# Redesigning a minibinder against 4-hydroxy-2-oxoglutarate aldolase

A glutamine projects from one helix of 4-hydroxy-2-oxoglutarate aldolase from Planctomycetota, offering a binder both hydrogen bonds and a surface to lean on. Around it lie an isoleucine, several acidic residues and a loop near the start of the chain.

Target sequence: MKRQSLAHRPKQQVIDELHQEGVVAVVRANEAETVLDTVSALIAGGLRTIEITLTTPGAIELIQELAGRYSREEILLGAGTVLESDEAEAAITAGAEFLISPSIEIDVINVCRKQGIAAIPGAYTPTEIRTAVKAGADIVKVFPASIGGATYLRDLAGPLPNVPLLPSGSVSFETVGDFFSAGAFAVAVGSLLVDKKLMREGNFDAISERTKQFMTHVASVRRK

Starting binder, 64 residues: EDVELTEESLAFLAKWRERFAQLEGANEEEDEEKHQILVRFLKKRRRRELRRERRRRRGGGRPN

Co-folded model of the target and the binder:
């Protein structure tokens, strides 16, 4: 059994590693049973930045289990859909090193700031993005990114060139290059990789292979 | 409302405490503080679960 410290990495290191990998896997599941095997498949496919959504049953327990199974070099672990300060505190205590929200949650951002944890609130409009930054966001999730696509992200980057943006929502093989060309700091992907049908079928090899293909593609489009 | 934690939650807490005790620089005051964070969260979650269960029983099975 690997011995791992529960102490988190310095926040700036988490932000830098998230940027370097460029992809966050959003693991939202209806049942806890397949989550660990899904995460194992993602990691085997070369994607180690993992967001466990708090809408997933047993998410805090899963975060603790993952933080114990994998070293910090093997996984960059966070929680998603974090809406309340007590959820934020529990996720961090269980081992999360970044917290993602679908909205601007001041209390969650405050918990992150006090504990040196990366805060990634969701926003869509320039006013909301500026609000998130002023409140202490380290990265701003642009959600839902499917509405305006990469063109919208590029338009945001003009007046807001120093805000790390993380588009989320229907990012695909076909669109990911455009998002990075538009200046995305990283992208969030869900069902493209965390495929509930493959999970139900126990076909984790297919998840791993698709992840490998996607991460190879991402590396190719970012090399410019 | 004070609630009893499930066996799964108690196992989670025990596992967390064991791992936290191995953390460099960890101390008894910080251990208890963080443990109480988890206990409060788990009890709040358990209260929510029990309220949903009571509503299902009063509602008489499958919602229409």
């Amino acid at each position: 059994m690997k011995r791992q410290s529960l102490a988190h990495r310095p926040k700036q290191q988490v932000i830098d590693e998230l940027h370097q990998e460029g992809v966050v896997a959003v693991v939202r599941a209806n049942e806890a049973e397949t989550v660990l095997d899904t995460v194992s498949a993602l990691i085997a496919g070369g994607l180690r930045t993992i967001e466990i959504t708090l809408t997933t049953p047993g998410a805090i327990e899963l975060i603790q289990e993952l933080a114990g199974r994998y070293s910090r070099e093997e996984i960059l672990l966070g929680a998603g859909t974090v809406l309340e300060s007590d959820e934020a505190e529990a996720a961090i205590t269980a081992g999360a090193e970044f917290l993602i929200s679908p909205s601007i949650e001041i209390d969650v951002i405050n918990v992150c700031r006090k504990q040196g944890i990366a805060a990634i609130p969701g926003a869509y409009t320039p006013t909301e993005i500026r609000t998130a930054v002023k409140a202490g966001a380290d990265i701003v999730k642009v959600f839902p990114a499917s509405i305006g696509g990469a063109t919208y992200l590029r338009d945001l980057a003009g007046p807001l060139p120093n805000v790390p943006l993380l588009p989320s929502g229907s990012v695909s093989f076909e669109t990911v290059g455009d998002f990075f060309s538009a200046g995305a700091f990283a992208v969030a992907v869900g069902s493209l990789l965390v495929d509930k049908k493959l999970m139900r079928e126990g076909n984790f090899d297919a998840i791993s292979e698709r992840t490998k293909q996607f991460m190879t593609h991402v590396a190719s489009v970012r090399r410019k | 409302e004070d609630v009893e934690l499930t066996e799964e939650s108690l196992a989670f807490l025990a596992k967390w405490r064991e791992r936290f005790a191995q953390l460099e620089g960890a101390n008894e005051e910080e251990d208890e503080e963080k443990h109480q964070i988890l206990v409060r969260f788990l009890k709040k979650r358990r209260r929510r679960e029990l309220r949903r269960e009571r509503r299902r029983r009063r509602g008489g099975g499958r919602p229409n």

All structures here are computed, and each effect on binding is inferred from a predicted interface rather than measured.

The binder's first helix sets Phe12 and Arg19 against that glutamine, the target's Gln64, while Trp16 reaches target Thr93. Its second helix runs along the target from Asp86 to Thr93. Substitutions always refer to the binder, and each variant is built on and compared with the incumbent, the best design so far.

## 1. Phe12Gln/Arg45Met

Phe12 rests on the target's Ile60, Glu61 and Gln64, and Arg45 forms a salt bridge with that same Glu61. With both substitutions in place, the target is predicted to be engaged far worse than by the starting design. No reliable bound arrangement emerges. Losing the aromatic ring, the charge pair or both could be responsible.

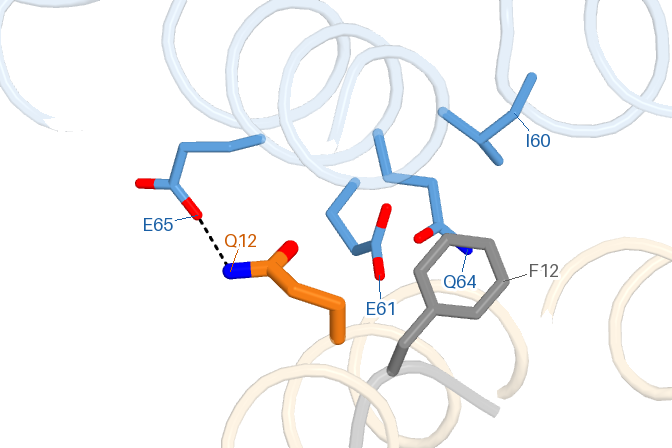
Phe12Gln beside target Ile60, Glu61, Gln64 and Glu65, with the old side chain gray, the new one orange and target residues blue. Throughout, dashed lines are the polar contacts of just the one model drawn; the text follows the consensus of the predictions, so the two can differ.

## 2. Lys34Arg/Lys44Met

Lys34 lies against target Thr93, and Lys44 pairs with target Asp86. The modeled complex suggests that these substitutions greatly loosen binding. The binder's placement becomes uncertain. Arginine preserves the charge at 34, whereas methionine cannot form a salt bridge, making position 44 the likelier culprit on chemical grounds.

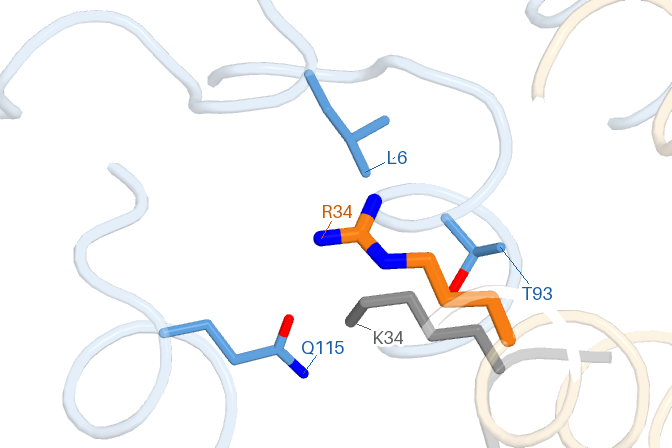
Lys34Arg with target Leu6, Thr93 and Gln115.

## 3. Gln22Leu/Asp31Met

Gln22 only grazes target Arg3, and Asp31 has no lasting contact with the target. The predicted outcome is an improvement, and this variant becomes the incumbent. Neither new side chain touches the target consistently, so contacts do not explain the gain. Leucine and methionine both favor helices and may steady the binder's fold.

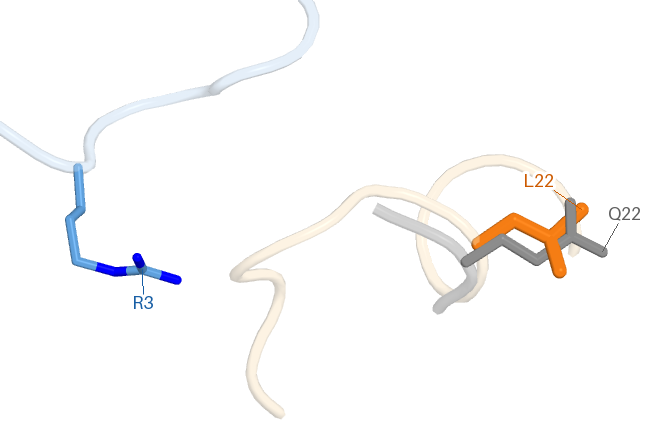
Gln22Leu near target Arg3.

## 4. Phe12Tyr/Lys34Met/Leu38Arg/Arg45Lys

Phe12 covers target Ile60, Lys34 and Leu38 meet target Thr93, Leu38 also touches target Ala90, and Arg45 pairs with target Glu61. In the presence of these substitutions, predicted binding appears greatly diminished. The model finds no convincing fit. Arginine at 38 would bring a charge onto a largely nonpolar patch, though any of the four could contribute.

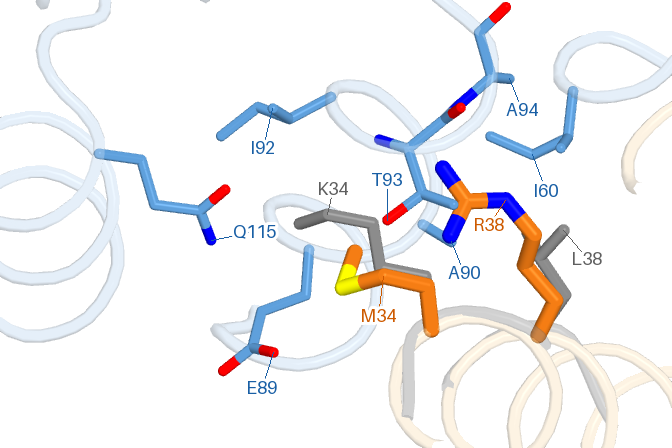
Leu38Arg and Lys34Met, laid onto the earlier design's pose, near target Glu89, Ala90 and Thr93.

## 5. Phe12Met/Arg19Glu

Phe12 sits across the target's Ile60, Glu61 and Gln64. Arg19 hydrogen-bonds to the Gln64 backbone and lies over target Ala67 and Gly68. For predicted binding, this pair is detrimental.

Met12 keeps the same partners, Glu19 hydrogen-bonds to Gln64, and binder Ser9 gains a hydrogen bond to Glu61. Coverage of Ala67 and Gly68 is lost, however, which may outweigh the new polar contacts.

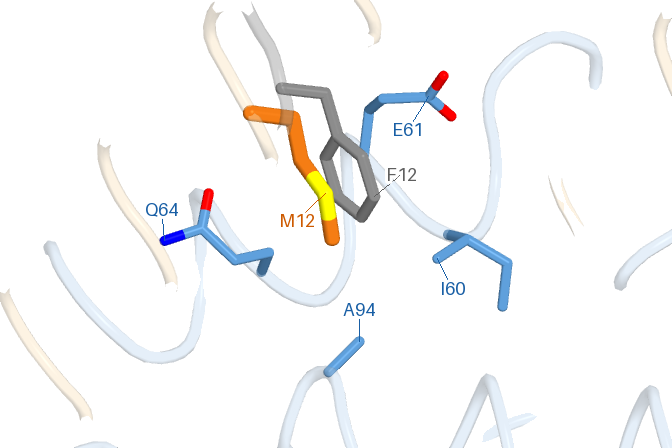
Phe12Met against target Ile60, Glu61 and Gln64.

## 6. Phe12Leu/Lys15Gln/Arg19Trp/Glu30Ile

Phe12 and Arg19 both contact target Gln64, Lys15 forms a salt bridge with target Glu65, and Glu30 has no regular partner on the target. Predicted binding falls far below the incumbent's. With no dependable complex to inspect, one can only infer that reshaping three neighboring contacts on the first helix is too disruptive.

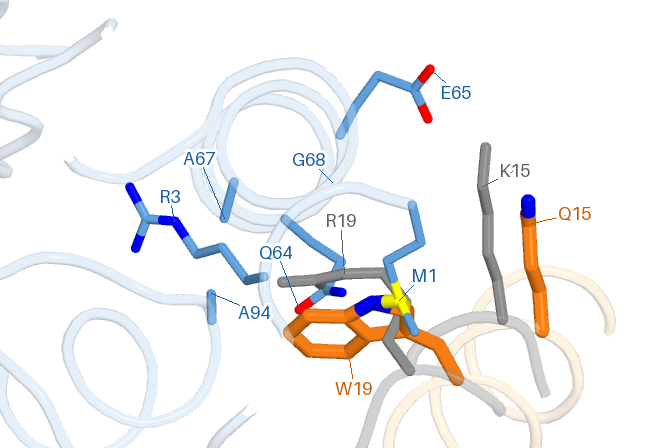
Arg19Trp and Lys15Gln near target Arg3, Gln64, Glu65, Ala67 and Gly68.

## 7. Arg19Asn/Arg45Lys

Arg19 spans the target's Gln64, Ala67 and Gly68, while Arg45 pairs with target Glu61. With these replacements, modeled engagement is much poorer. The binder has no well-defined position. Asparagine has far less reach than arginine, and lysine, although still positive, lacks the flat guanidinium group that can grip a carboxylate with two hydrogen bonds.

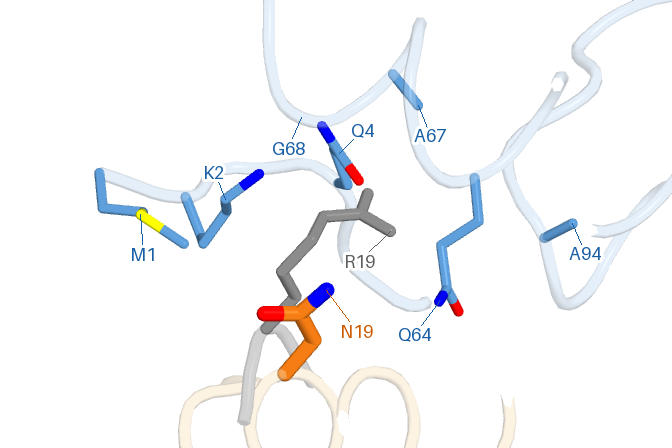
Arg19Asn near target Gln64, Ala67 and Gly68.

## 8. Gly25Leu/Lys34Tyr/Ile37Trp/Lys44Phe

Gly25, in the binder's loop, brushes target Leu6. Lys34, Ile37 and Lys44 meet the target's Thr93, Glu89 and Asp86, respectively. The model suggests that the substitutions loosen binding severely. It cannot place the binder with confidence. Three added aromatic side chains may crowd the second helix's contact face, and phenylalanine offers Asp86 no countercharge.

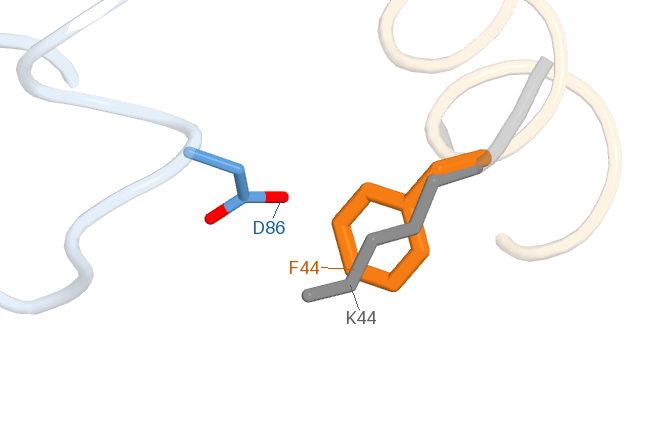
Lys44Phe, laid onto the earlier design's pose, beside target Asp86.

## 9. Arg19Thr/Leu23Trp

Arg19 reaches across the target's Gln64, Ala67 and Gly68, whereas Leu23 makes no steady contact in the incumbent. The computed outcome is a decline in binding.

Trp23 hydrogen-bonds to target Ser5 and leans on Ser5 and Ala7, but Thr19 scarcely reaches Gln64. The new loop contacts apparently fail to repay what a short side chain gives up at 19.

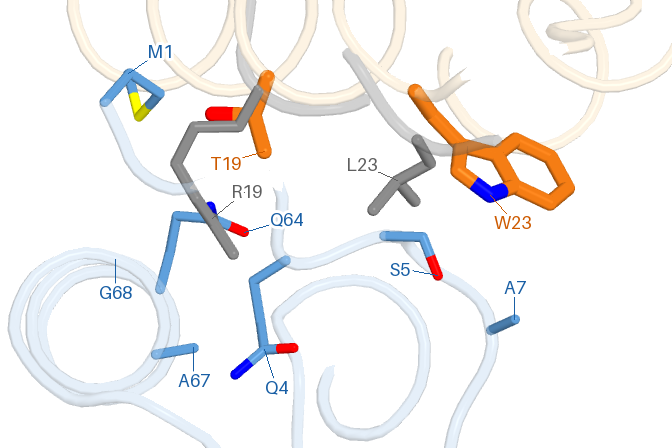
Leu23Trp and Arg19Thr with target Ser5, Ala7, Gln64, Ala67 and Gly68.

## 10. Phe12Tyr/Leu38Phe/Phe41Tyr/Arg45Lys

Phe12 and Phe41 share target Ile60, Leu38 and Phe41 share target Ala90, and Arg45 pairs with target Glu61. With these substitutions present, modeled binding appears sharply reduced. No trustworthy arrangement results. Each change looks conservative, but together they add hydroxyls and bulk to what is probably a snug nonpolar cluster, and they alter a salt bridge too.

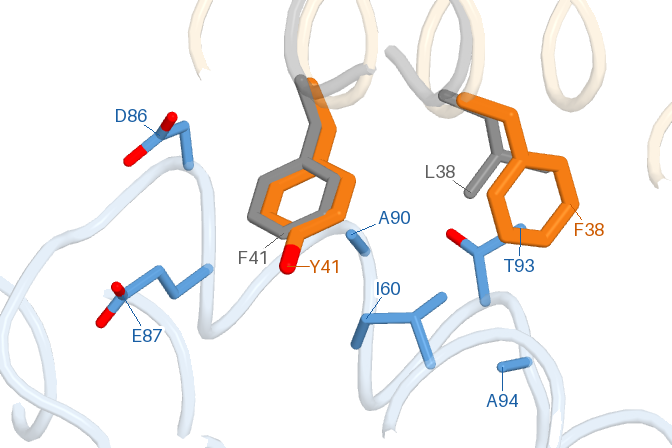
Phe41Tyr and Leu38Phe near target Ile60, Glu87, Ala90 and Thr93.

## 11. Phe41Met/Arg45Lys

Phe41 lies among the target's Ile60, Glu87 and Ala90, one helical turn from where Arg45 meets target Glu61. For predicted binding, the pair is strongly detrimental. The complex again lacks a clear geometry. Flexible methionine may fill the space less well than a ring, but Arg45Lys recurs in such outcomes and is equally suspect.

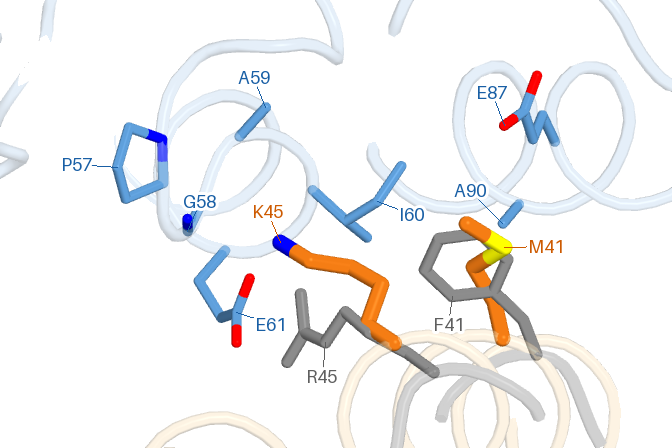
Phe41Met and Arg45Lys near target Ile60, Glu61, Glu87 and Ala90.

## 12. Arg19Asn/Glu24Thr

Arg19 covers the target's Gln64, Ala67 and Gly68, and Glu24 skims target Arg3 and Leu6. Predicted binding is down against the incumbent.

Thr24 settles against target Ser5 and Leu6, while Asn19 makes only marginal contact with Gln64, again suggesting too little reach. The decline is milder than in variant 7, which shares Arg19Asn, so either Arg45Lys is costly there or Thr24 compensates here.

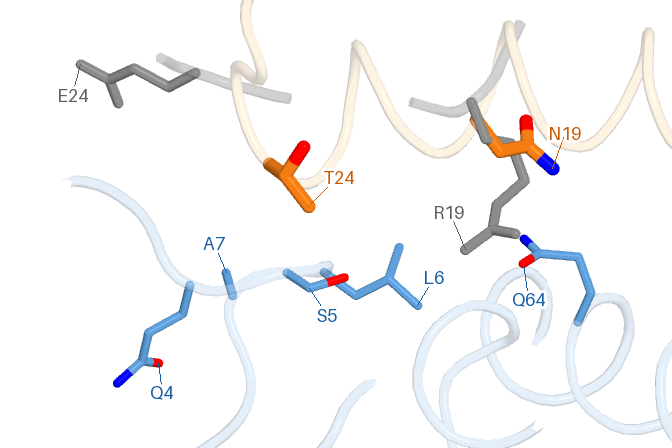
Glu24Thr and Arg19Asn, with the old binder laid onto the new pose, near target Ser5, Leu6 and Gln64.

## 13. Arg19Lys/Leu23Ala/Lys34Arg/Lys44Leu

Arg19 hydrogen-bonds to target Gln64, Leu23 lacks a steady partner, Lys34 touches target Thr93, and Lys44 pairs with target Asp86. With all four replaced, the target is predicted to be engaged far less well.

Ala23 finds target Leu6 and Arg34 keeps Thr93, but Lys19 only brushes Gln64 and Gly68. Leu44 touches Asp86 without balancing its charge. The lost salt bridge and weakened contact at 19 are plausible causes.

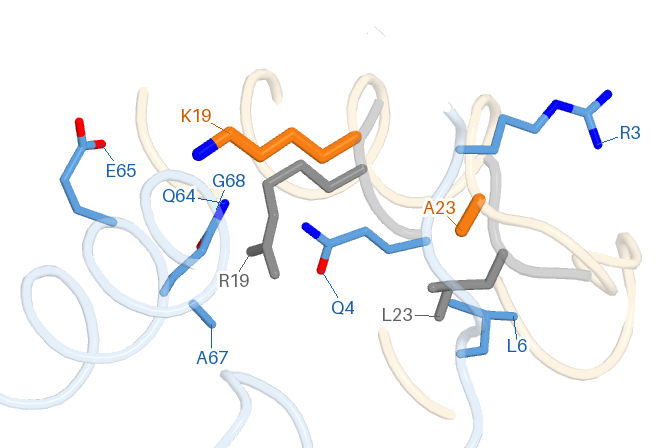
Arg19Lys and Leu23Ala near target Leu6, Gln64, Ala67 and Gly68.

## 14. Lys34Tyr/Ile37Lys/Leu38Gln/Phe41Arg

These binder positions form a stripe along the second helix, covering the target's Ile60, Glu87, Glu89, Ala90 and Thr93. The prediction suggests that the substitutions loosen binding greatly. No credible docking remains. Positive charges might seem suited to the nearby glutamates, but they probably cannot replace the nonpolar cover over Ile60 and Ala90.

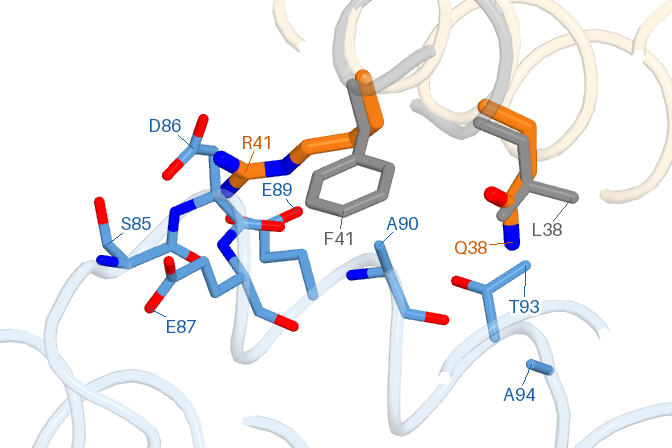
Phe41Arg and Leu38Gln, laid onto the earlier design's pose, near target Glu87, Glu89, Ala90 and Thr93.

## 15. Arg19Met/Phe41Trp

Arg19 contacts the target's Gln64, Ala67 and Gly68, and Phe41 contacts its Ile60, Glu87 and Ala90. The expected outcome for binding is a decline.

Met19 gives up the hydrogen bond but lies against target Leu6, Gln64 and Gly68, and binder Trp16 also gains Leu6. Trp41 keeps the old partners and adds target Asp86. More contact is thus no guarantee of a better interface. The larger ring may fit awkwardly, though the two effects cannot be separated.

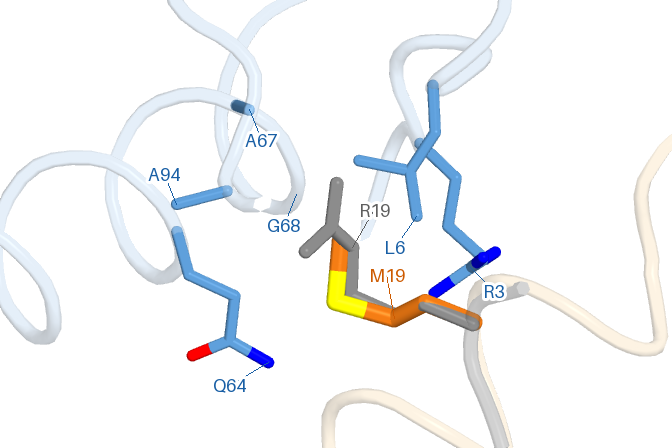
Arg19Met with target Arg3, Leu6, Gln64, Ala67 and Gly68.

## 16. Leu38Met/Leu42Phe

Leu38 rests on target Ala90 and Thr93, and Leu42 grazes target Glu61. In the presence of this pair, computed binding appears much diminished.

Met38 keeps both partners, and Phe42 only skims target Ile60 and Glu61. Elsewhere, binder Phe12 gains target Ala94, but Trp16 loses its hydrogen bond to the Thr93 backbone and Lys34 loses Thr93. Binder Glu8 also approaches the like-charged Glu61. The substitutions seem to shift the binder unfavorably.

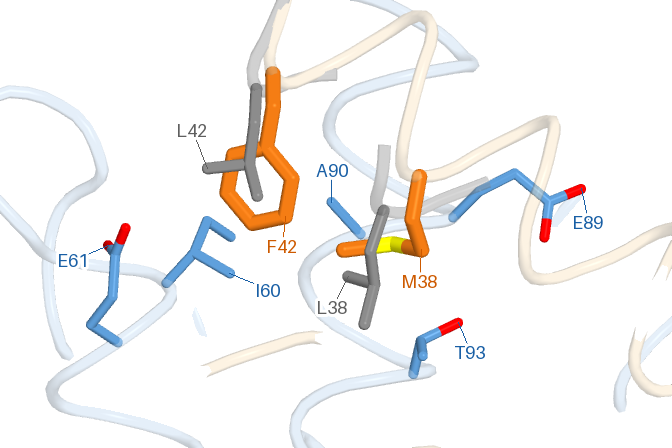
Leu38Met and Leu42Phe near target Ile60, Glu61, Ala90 and Thr93.

## 17. Leu23Ala/Leu42Tyr

Leu23 has no consistent contact, and Leu42 lightly touches target Glu61. For modeled binding, these substitutions are highly detrimental. Yet Ala23 meets target Leu6, Tyr42 lies against Glu61 and hydrogen-bonds to it, and binder Lys44 adds packing on target Asp86. The contacts do not account for the loss.

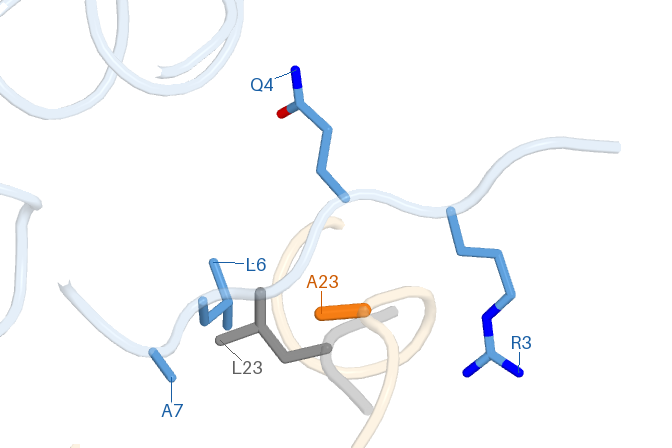
Leu23Ala near target Arg3, Gln4, Leu6 and Ala7.

## 18. Arg19Met/Leu23Val/Glu24Pro/Arg52Glu

Arg19 spans the target's Gln64, Ala67 and Gly68, and Glu24 grazes its Arg3 and Leu6. Leu23 and Arg52 have no steady partners. Predicted binding is up against the incumbent, and all four substitutions are kept.

Met19 retains arginine's partners and adds Arg3 and Leu6. Val23 lies against target Leu6 and Ala7, Pro24 skims target Ser5 and Ala7, and Glu52 makes no lasting contact. Binder Trp16 gains Leu6, and Leu22 now meets Arg3 and Ser5.

A nonpolar cluster seems to close around the target's loop, perhaps helped by proline's rigidity. Since Met19 also appears in variant 15, which declines, the credit belongs to the combination.

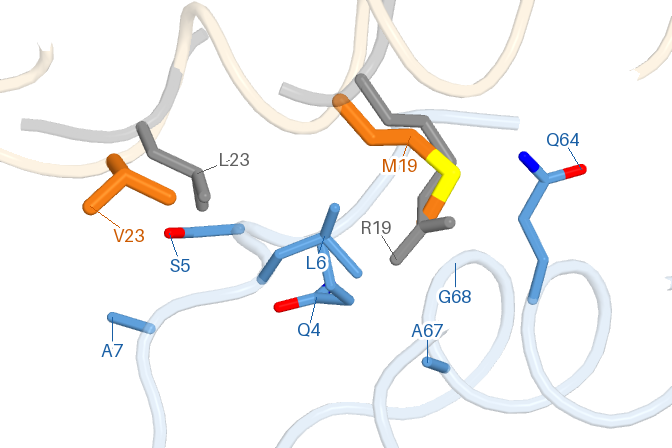
Arg19Met and Leu23Val with target Ser5, Leu6, Ala7, Gln64, Ala67 and Gly68.

## What this target wants from a binder

Variant 18 is the overall best, carrying Arg19Met/Gln22Leu/Leu23Val/Glu24Pro/Asp31Met/Arg52Glu. Its interface is modeled with confidence, and it is predicted to bind far better than the starting design.

Final binder: EDVELTEESLAFLAKWREMFALVPGANEEEMEEKHQILVRFLKKRRRRELREERRRRRGGGRPN

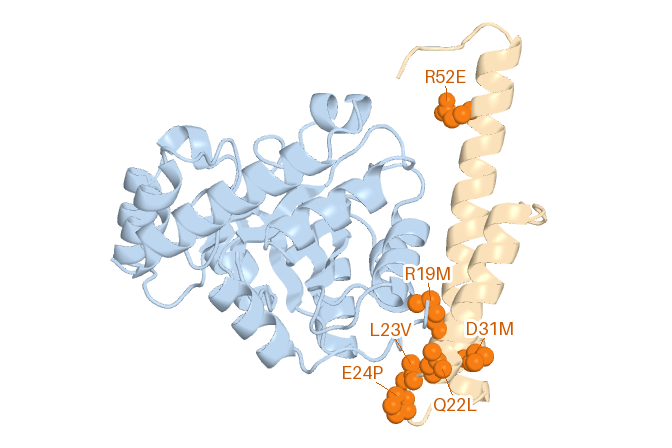
The final complex, with the target pale blue, the binder pale orange and side chains that differ from the start as orange spheres.

The predictions favor a preserved core: binder Phe12 and Phe41 on target Ile60, Leu38 on target Ala90 and Thr93, and Trp16 hydrogen-bonded to the Thr93 backbone. Binder Lys34 and Ile37 extend this face over Thr93 and Glu89. They also favor positive partners for the target's acids, with Lys44 at Asp86 and Arg45 at Glu61.

The room for predicted improvement lies near the target's Leu6. There, a long, flexible, nonpolar side chain at binder position 19 bridges to Gln64, Ala67 and Gly68, accompanied by modest hydrophobic residues at 22 and 23 and proline at 24.

The predictions disfavor short polar residues at 19, polar or bulkier replacements in the core, aromatics at 42, neutral residues at 44 and even lysine at 45. Because every variant combines substitutions, these preferences describe patterns across designs rather than isolated effects.